Scientist: The target is a thioredoxin family protein from Bacteroidota, possibly just one domain of it: MKWIELKEAGQLEAINKASSEKAQIIFKHSTQCNISADAMDEMNKMDAEAWYLDLLAHRDISNLIAEQYQIRHQSPQVLVIKNNEVVYHESHWRIKAEVIKEASAS

The starting binder is a nanobody: QVQLQESGGGLVQPGGSLRLSCAASGSDISLSDVGWYRQAPGKQREPVAISEVDGRTAYAEPVKGRFTISRDNAQNKVYLQMNSLKPEDTAVYYCWLNDSDEYFFSWGQGTQVTVSS

This is the structural model for those sequences.
């Protein structure tokens, strides 16, 4: 897994734009929640690239994602974006690498 | 200050049933995802069930069809009905709460369930 830090609100526009060519994965993580750590371990089974959002540092970006895509915030949470739309999201212990990989495939 | 207290554990024979309760204080569970994890001796905590704010429920594979999670938002309680219990269900059961709006997560104290003949 290759993690790219999502730390600026402007990166969401770039994510949306890139999603027209390649599925984009956003992963919300909290260092104060061991369910988030387990979800990150699951994600690390993938050979893929994903955006890492530190929820404690960037609550504003997390709130913007929820508002922009109209998907309630959860922690941990994964969103797969294609053509400016979330085509898959999941949370908590239900995050599974195989399902993310399938949703990311064109 | 959020506190979660489980009850209803005990010793039960294989095939039996138990109902666990989790009483929450200091937070409104109607605004939170809630669920149950369990931990057997010498193992890591593993998921059991979740009840989400929007009414979605889900179960870990080993318990599907046997366990049912429910909540009573008015009484601020979460329940786990456990039917057809097996020796491998022996564990300490923990409820948990995740408040999305406040970015808050909490574990309960745990209640022991022992399934043995």
């Amino acid at each position: 897994m290759k993690w790219i830090e999502l730390k600026e609100a402007g990166q969401l526009e770039a994510i949306n734009k890139a999603s027209s060519e390649k599925a984009q994965i956003i992963f919300k993580h909290s260092t104060q929640c061991n369910i988030s750590a387990d979800a990150m371990d699951e994600m690390n089974k993938m050979d893929a690239e994903a955006w890492y959002l530190d929820l404690l540092a960037h609550r504003d970006i997390s709130n913007l994602i929820a508002e922009q895509y109209q998907i309630r915030h959860q922690s941990p949470q994964v969103l797969v974006i294609k053509n400016n739309e979330v085509v898959y999201h999941e949370s908590h212990w239900r995050i599974k690498a195989e399902v993310i990989k399938e949703a990311s495939a064109s | 200050q959020v506190q979660l207290q489980e009850s209803g554990g005990g010793l039960v024979q294989p095939g039996g049933s138990l109902r666990l309760s989790c009483a929450a204080s200091g937070s409104d569970i109607s605004l939170s995802d809630v669920g149950w994890y369990r931990q057997a001796p010498g193992k890591q905590r593993e998921p059991v069930a979740i009840s989400e704010v929007d009414g979605r429920t889900a179960y870990a594979e080993p318990v599907k069809g046997r366990f049912t999670i429910s909540r009573d938002n008015a009484q601020n309680k979460v329940y786990l009905q456990m039917n057809s219990l097996k020796p491998e269900d022996t564990a300490v059961y923990y409820c948990w709460l995740n408040d999305s709006d406040e970015y808050f997560f909490s574990w309960g104290q745990g209640t022991q369930v022992t399934v043995s003949s």

Where does it sit?

Colleague: It covers the target's R72 to S75 loop and the stretch from E90 to R94, along with C33, I35 and a helix bearing R59, S62 and N63. Numbering is sequential along each chain, not an antibody scheme. All structures and binding outcomes here are computed, with no measured affinities behind them.

Scientist: What does the first trial, I50V, do?

Colleague: The binder's I50, in CDR2, rests against target H92 and W93. With valine, the model finds binding far more likely, and this becomes the running best. V50 only grazes those rings, so perhaps isoleucine's shape fits awkwardly there.

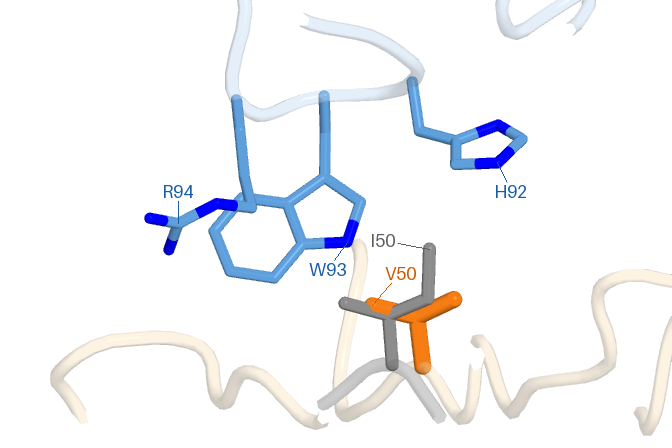
I50V is shown near target H92, W93 and R94, with the old side chain gray, the new one orange and target residues blue. Only one of the repeated predictions is pictured each time, with dashes for its possible hydrogen bonds; some don't hold up in repeat predictions, and the text doesn't count them.

Scientist: And S100T, in CDR3?

Colleague: S100 hydrogen-bonds to target R72 and the backbone of H73, and touches H73. Predicted binding is about the same, so serine stays. Threonine keeps only the packing on H73, suggesting those hydrogen bonds add little.

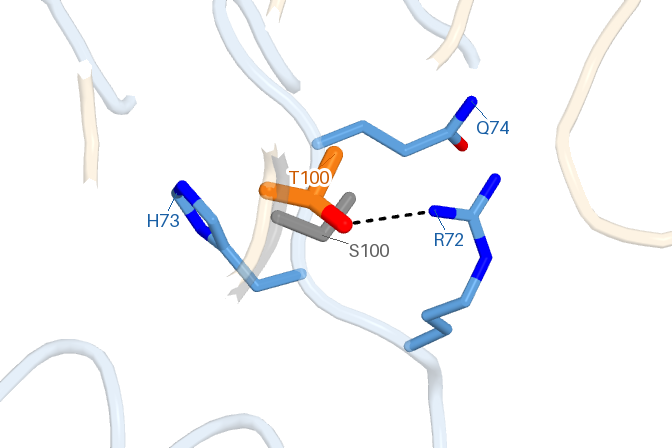
S100T is shown with target R72, H73 and Q74.

Scientist: What about A58V, S100R and Y103G together?

Colleague: The binder's A58 lies against target W93 and R94, and S100 meets R72 and H73. Its Y103 nestles among target L55, R59, S62, N63 and H73, with side-chain hydrogen bonds to S62 and N63. This variant is far less likely to bind, by the model, and is dropped. No reliable pose emerges. Losing the tyrosine or crowding either other position could be responsible.

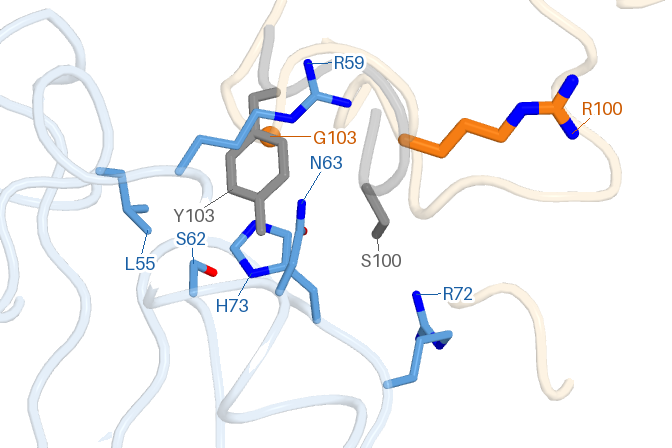
Y103G and S100R appear with target L55, R59, S62, N63, R72 and H73.

Scientist: How does D54E fare?

Colleague: D54, in CDR2, has no lasting contact with the target. The edit makes binding more likely in the model and joins the running best. E54 forms a salt bridge with target R72, probably because its extra methylene provides the reach.

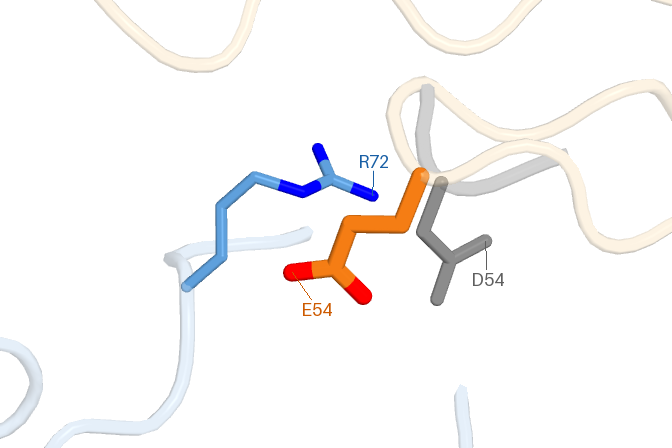
D54E is drawn beside target R72.

Scientist: What happens with F105Q?

Colleague: F105, in CDR3, leans on target C33 and I35. The predicted chance of binding falls, so phenylalanine stays. Glutamine still touches both and hydrogen-bonds to the target's N34 backbone. Elsewhere, binder S100 loses its contacts while E102 gains a salt bridge to target R72. That rearrangement, or poorer nonpolar packing, may explain the fall.

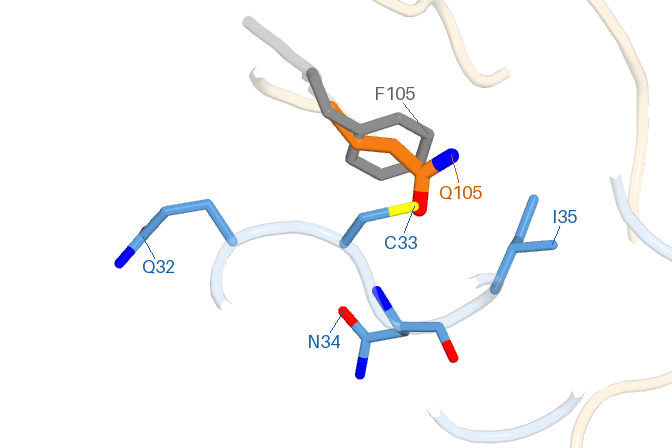
F105Q is shown with target Q32, C33, N34 and I35.

Scientist: And the charge reversal E54K?

Colleague: E54 holds the salt bridge to target R72. The model sees about the same likelihood of binding, and the running best keeps glutamate. Lysine lies against R72 despite their like charges, which suggests length matters more than charge here.

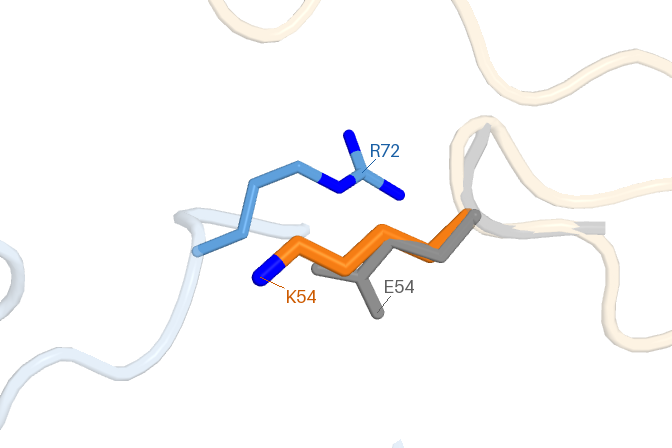
E54K appears beside target R72.

Scientist: What comes of combining N98D, D101E and F105Q in CDR3?

Colleague: N98 hydrogen-bonds to the backbone of target S75, D101 bonds through its own backbone to target R59, and F105 touches C33 and I35. The combination is more likely to bind, by the model, and all three edits carry forward. D98 keeps its bond, packs against S75 and H92, and hydrogen-bonds to H92. E101 keeps the backbone bond, while Q105 touches C33 and bonds to S75. This polar network may be the benefit, though the trial isolates no single edit.

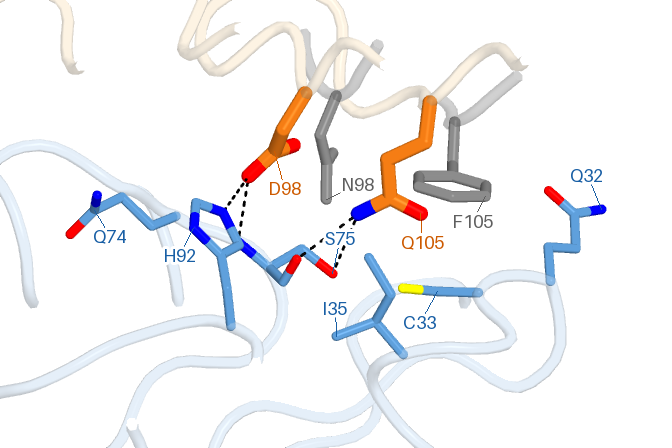
N98D and F105Q are shown with target C33, I35, S75 and H92.

Scientist: How about R56Q, D98E and E101T?

Colleague: R56, in CDR2, forms a salt bridge with target E90, close to the like-charged R94. D98 engages target S75 and H92, and E101's backbone bonds to R59. Modelled binding becomes less likely, so none is kept. Q56 makes no steady contact, E98 touches Q74 and S75 but loses H92, and T101 retains the backbone bond. The lost link to either E90 or H92 could account for it.

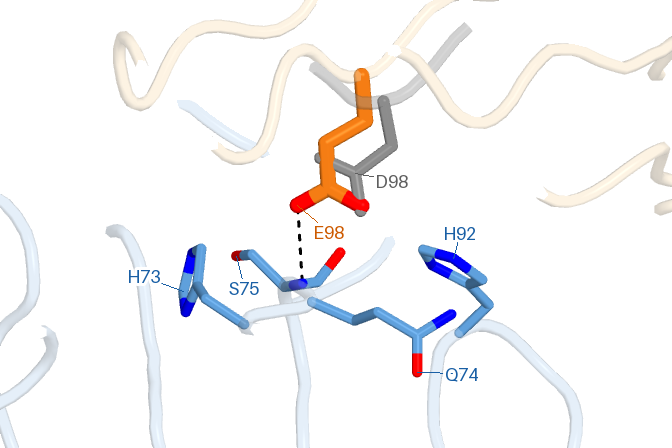
D98E is drawn with target H73, Q74, S75 and H92.

Scientist: What does D33S do in CDR1?

Colleague: D33 forms a salt bridge with target R72, hydrogen-bonds to Q74 and touches H92. Serine lowers the predicted likelihood of binding, so aspartate stays. S33 keeps only the Q74 bond, and binder E54 and S100 also lose their polar links to R72. Aspartate may hold that arginine in place for its neighbours.

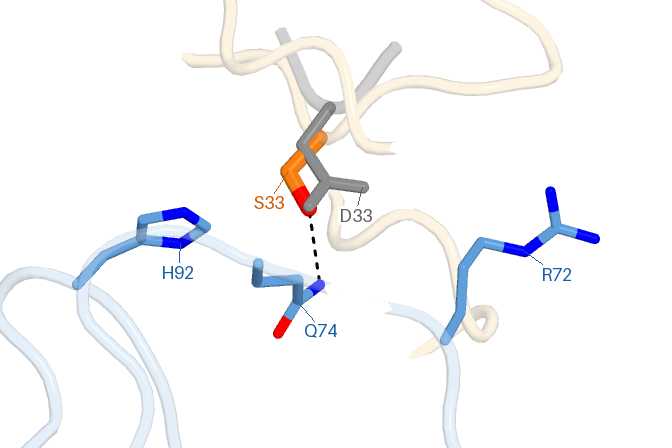
D33S appears with target R72, Q74 and H92.

Scientist: And V50I, E52Y and E54D, all in CDR2?

Colleague: V50 brushes target H92, W93 and R94, and E54 pairs with R72. The binder's E52 hydrogen-bonds to Q74 and forms a salt bridge with R94, near the like-charged E90. By the model, this variant is less likely to bind, and the running best stands. I50 presses on H92 and W93, Y52 only hydrogen-bonds to R94, and D54 loses R72. Binder R56 also loses its bridge to E90. Two edits undo earlier gains, so tyrosine's own effect is unclear.

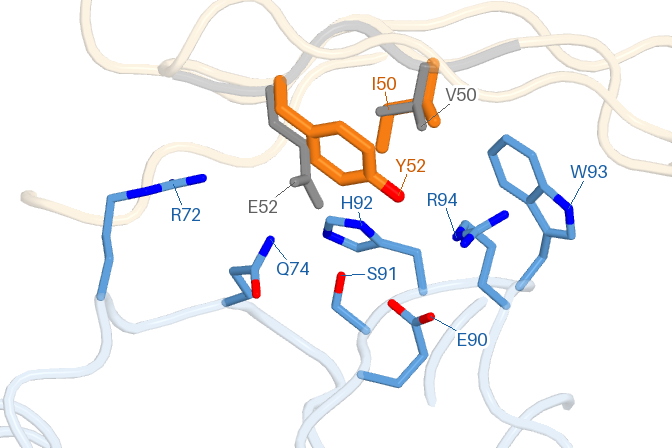
E52Y and V50I are shown with target R72, Q74 and E90 through R94.

Scientist: What about E101Y?

Colleague: E101 meets target R59 through its own backbone. The prediction hardly moves, and glutamate remains. Tyrosine makes the same bond, which probably explains why the side chain matters little.

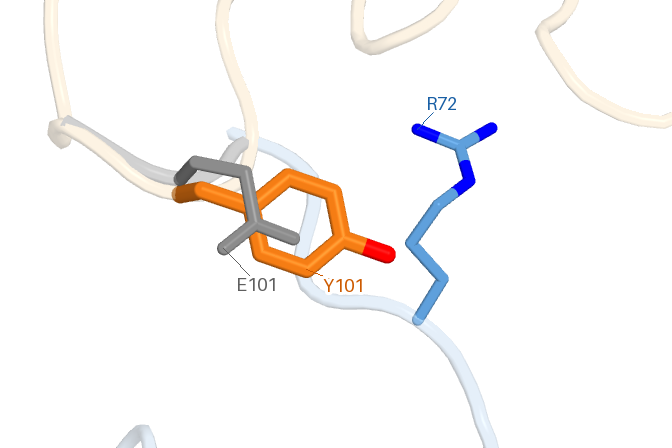
E101Y is drawn with target R72.

Scientist: And next door, E102D?

Colleague: E102 only skims target R59. Binding is about as likely in the model, so the edit is left out. Aspartate skims R59 too, as might be expected of a peripheral position.

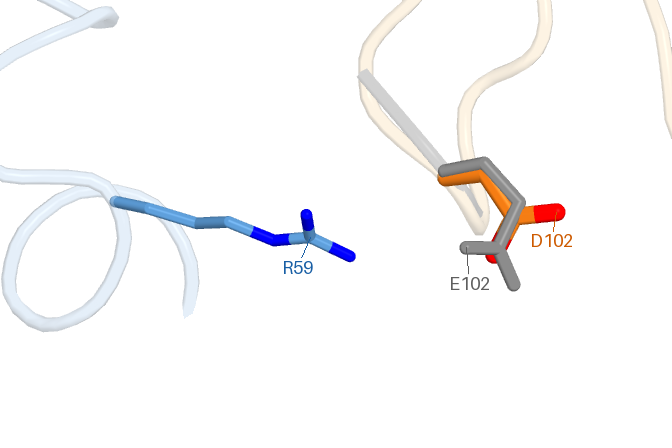
E102D appears beside target R59.

Scientist: How does V50Q turn out?

Colleague: V50 is in faint contact with target H92, W93 and R94. The model rates the two designs about level, and valine stays. Glutamine touches H92 and hydrogen-bonds to it and W93, perhaps just repaying the cost of shedding water. Since this longer residue is tolerated, isoleucine's drawback seems to be its branched bulk rather than size alone.

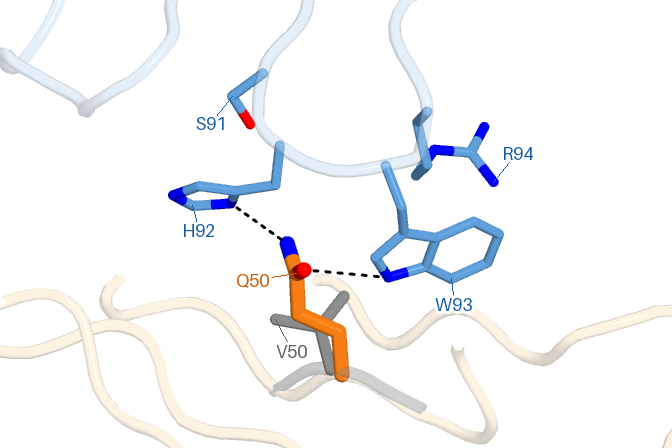
V50Q is shown with target S91, H92, W93 and R94.

Scientist: What does D98N do by itself?

Colleague: D98 hydrogen-bonds to target H92 and the S75 backbone. The amide is less likely to bind, by the model, so the acid is retained. Asparagine keeps the S75 bond and touches H92 without bonding to it, while binder Q105 loses its bond to S75. This isolates a benefit of aspartate in this design, plausibly as a better hydrogen-bond acceptor for the histidine.

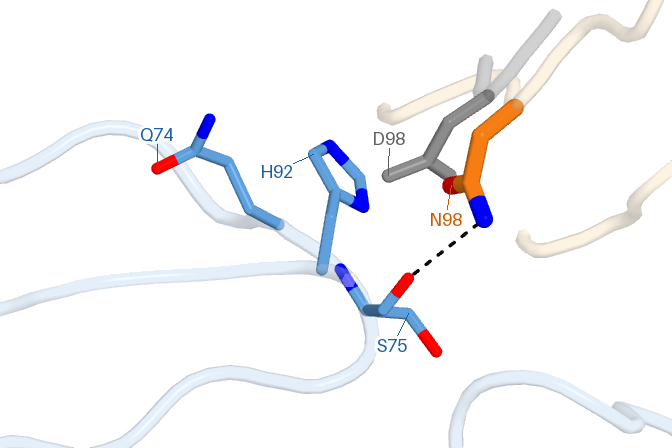
D98N is drawn with target Q74, S75 and H92.

Scientist: And A58G, in CDR2?

Colleague: A58 sits against target W93 and R94. Predicted binding is essentially unchanged, and alanine stays. Glycine scarcely reaches either, but binder V50 now settles against W93, possibly compensating.

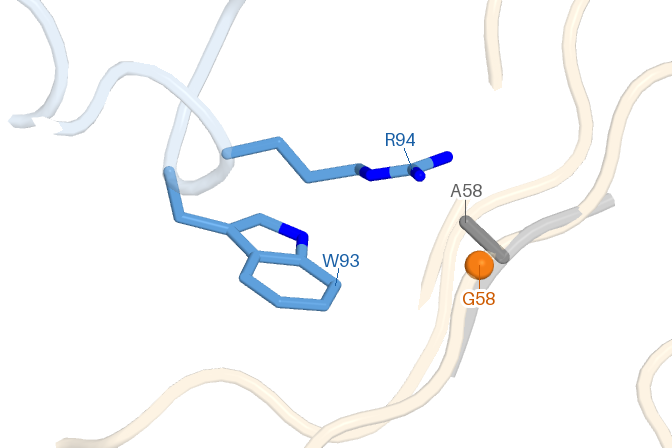
A58G appears with target W93 and R94.

Scientist: What happens with V50I, E54D and D98H?

Colleague: V50 grazes target H92 through R94, E54 pairs with target R72, and D98 bonds to S75 and H92. The model makes binding far less likely, and the edits are discarded. There is no trustworthy pose to read contacts from. Histidine may crowd the space by S75 and H92, but its effect cannot be separated from the two reversions.

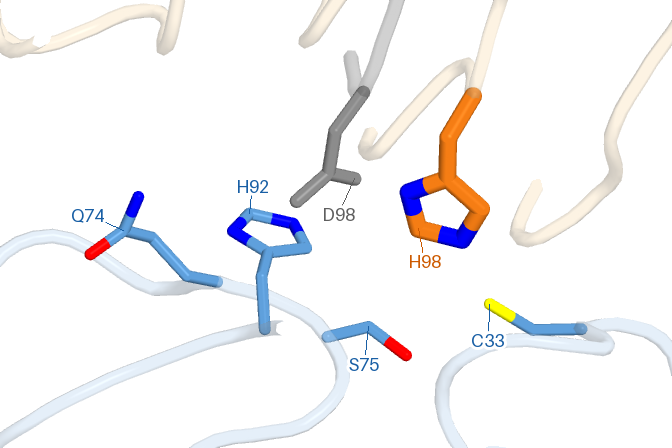
D98H is shown with target C33, Q74, S75 and H92.

Scientist: Which design is best overall?

Colleague: The one carrying I50V, D54E, N98D, D101E and F105Q. Its interface is confidently predicted, and by the model it is far more likely to bind than the start. Its sequence is: QVQLQESGGGLVQPGGSLRLSCAASGSDISLSDVGWYRQAPGKQREPVAVSEVEGRTAYAEPVKGRFTISRDNAQNKVYLQMNSLKPEDTAVYYCWLDDSEEYFQSWGQGTQVTVSS

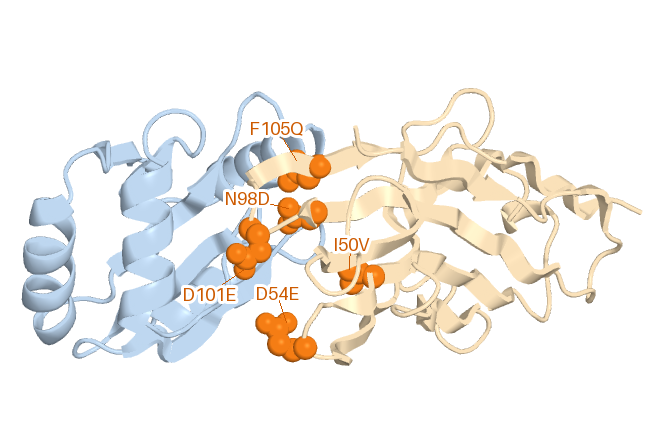
The whole final complex shows the target in pale blue and the binder in pale orange, with side chains that differ from the start as orange spheres.

Scientist: So what does this target want from a binder?

Colleague: The predictions favor aspartate at binder position 33, facing target R72 and Q74, and at 98, facing S75 and H92. Position 54 suits a side chain long enough to reach R72, and 50 suits valine or glutamine. The binder's Y103 against the helix, its E52 and R56 salt bridges, and its Y37 and W96 against I35 and the target's rings also carry the modelled interface, though none is tested alone.

Binder positions 58, 100, 101 and 102 tolerate the single edits tried. The predictions argue against isoleucine at 50, serine at 33 and asparagine at 98. Glutamine at 105 is unfavorable alone, and features in an improvement only alongside D98 and E101.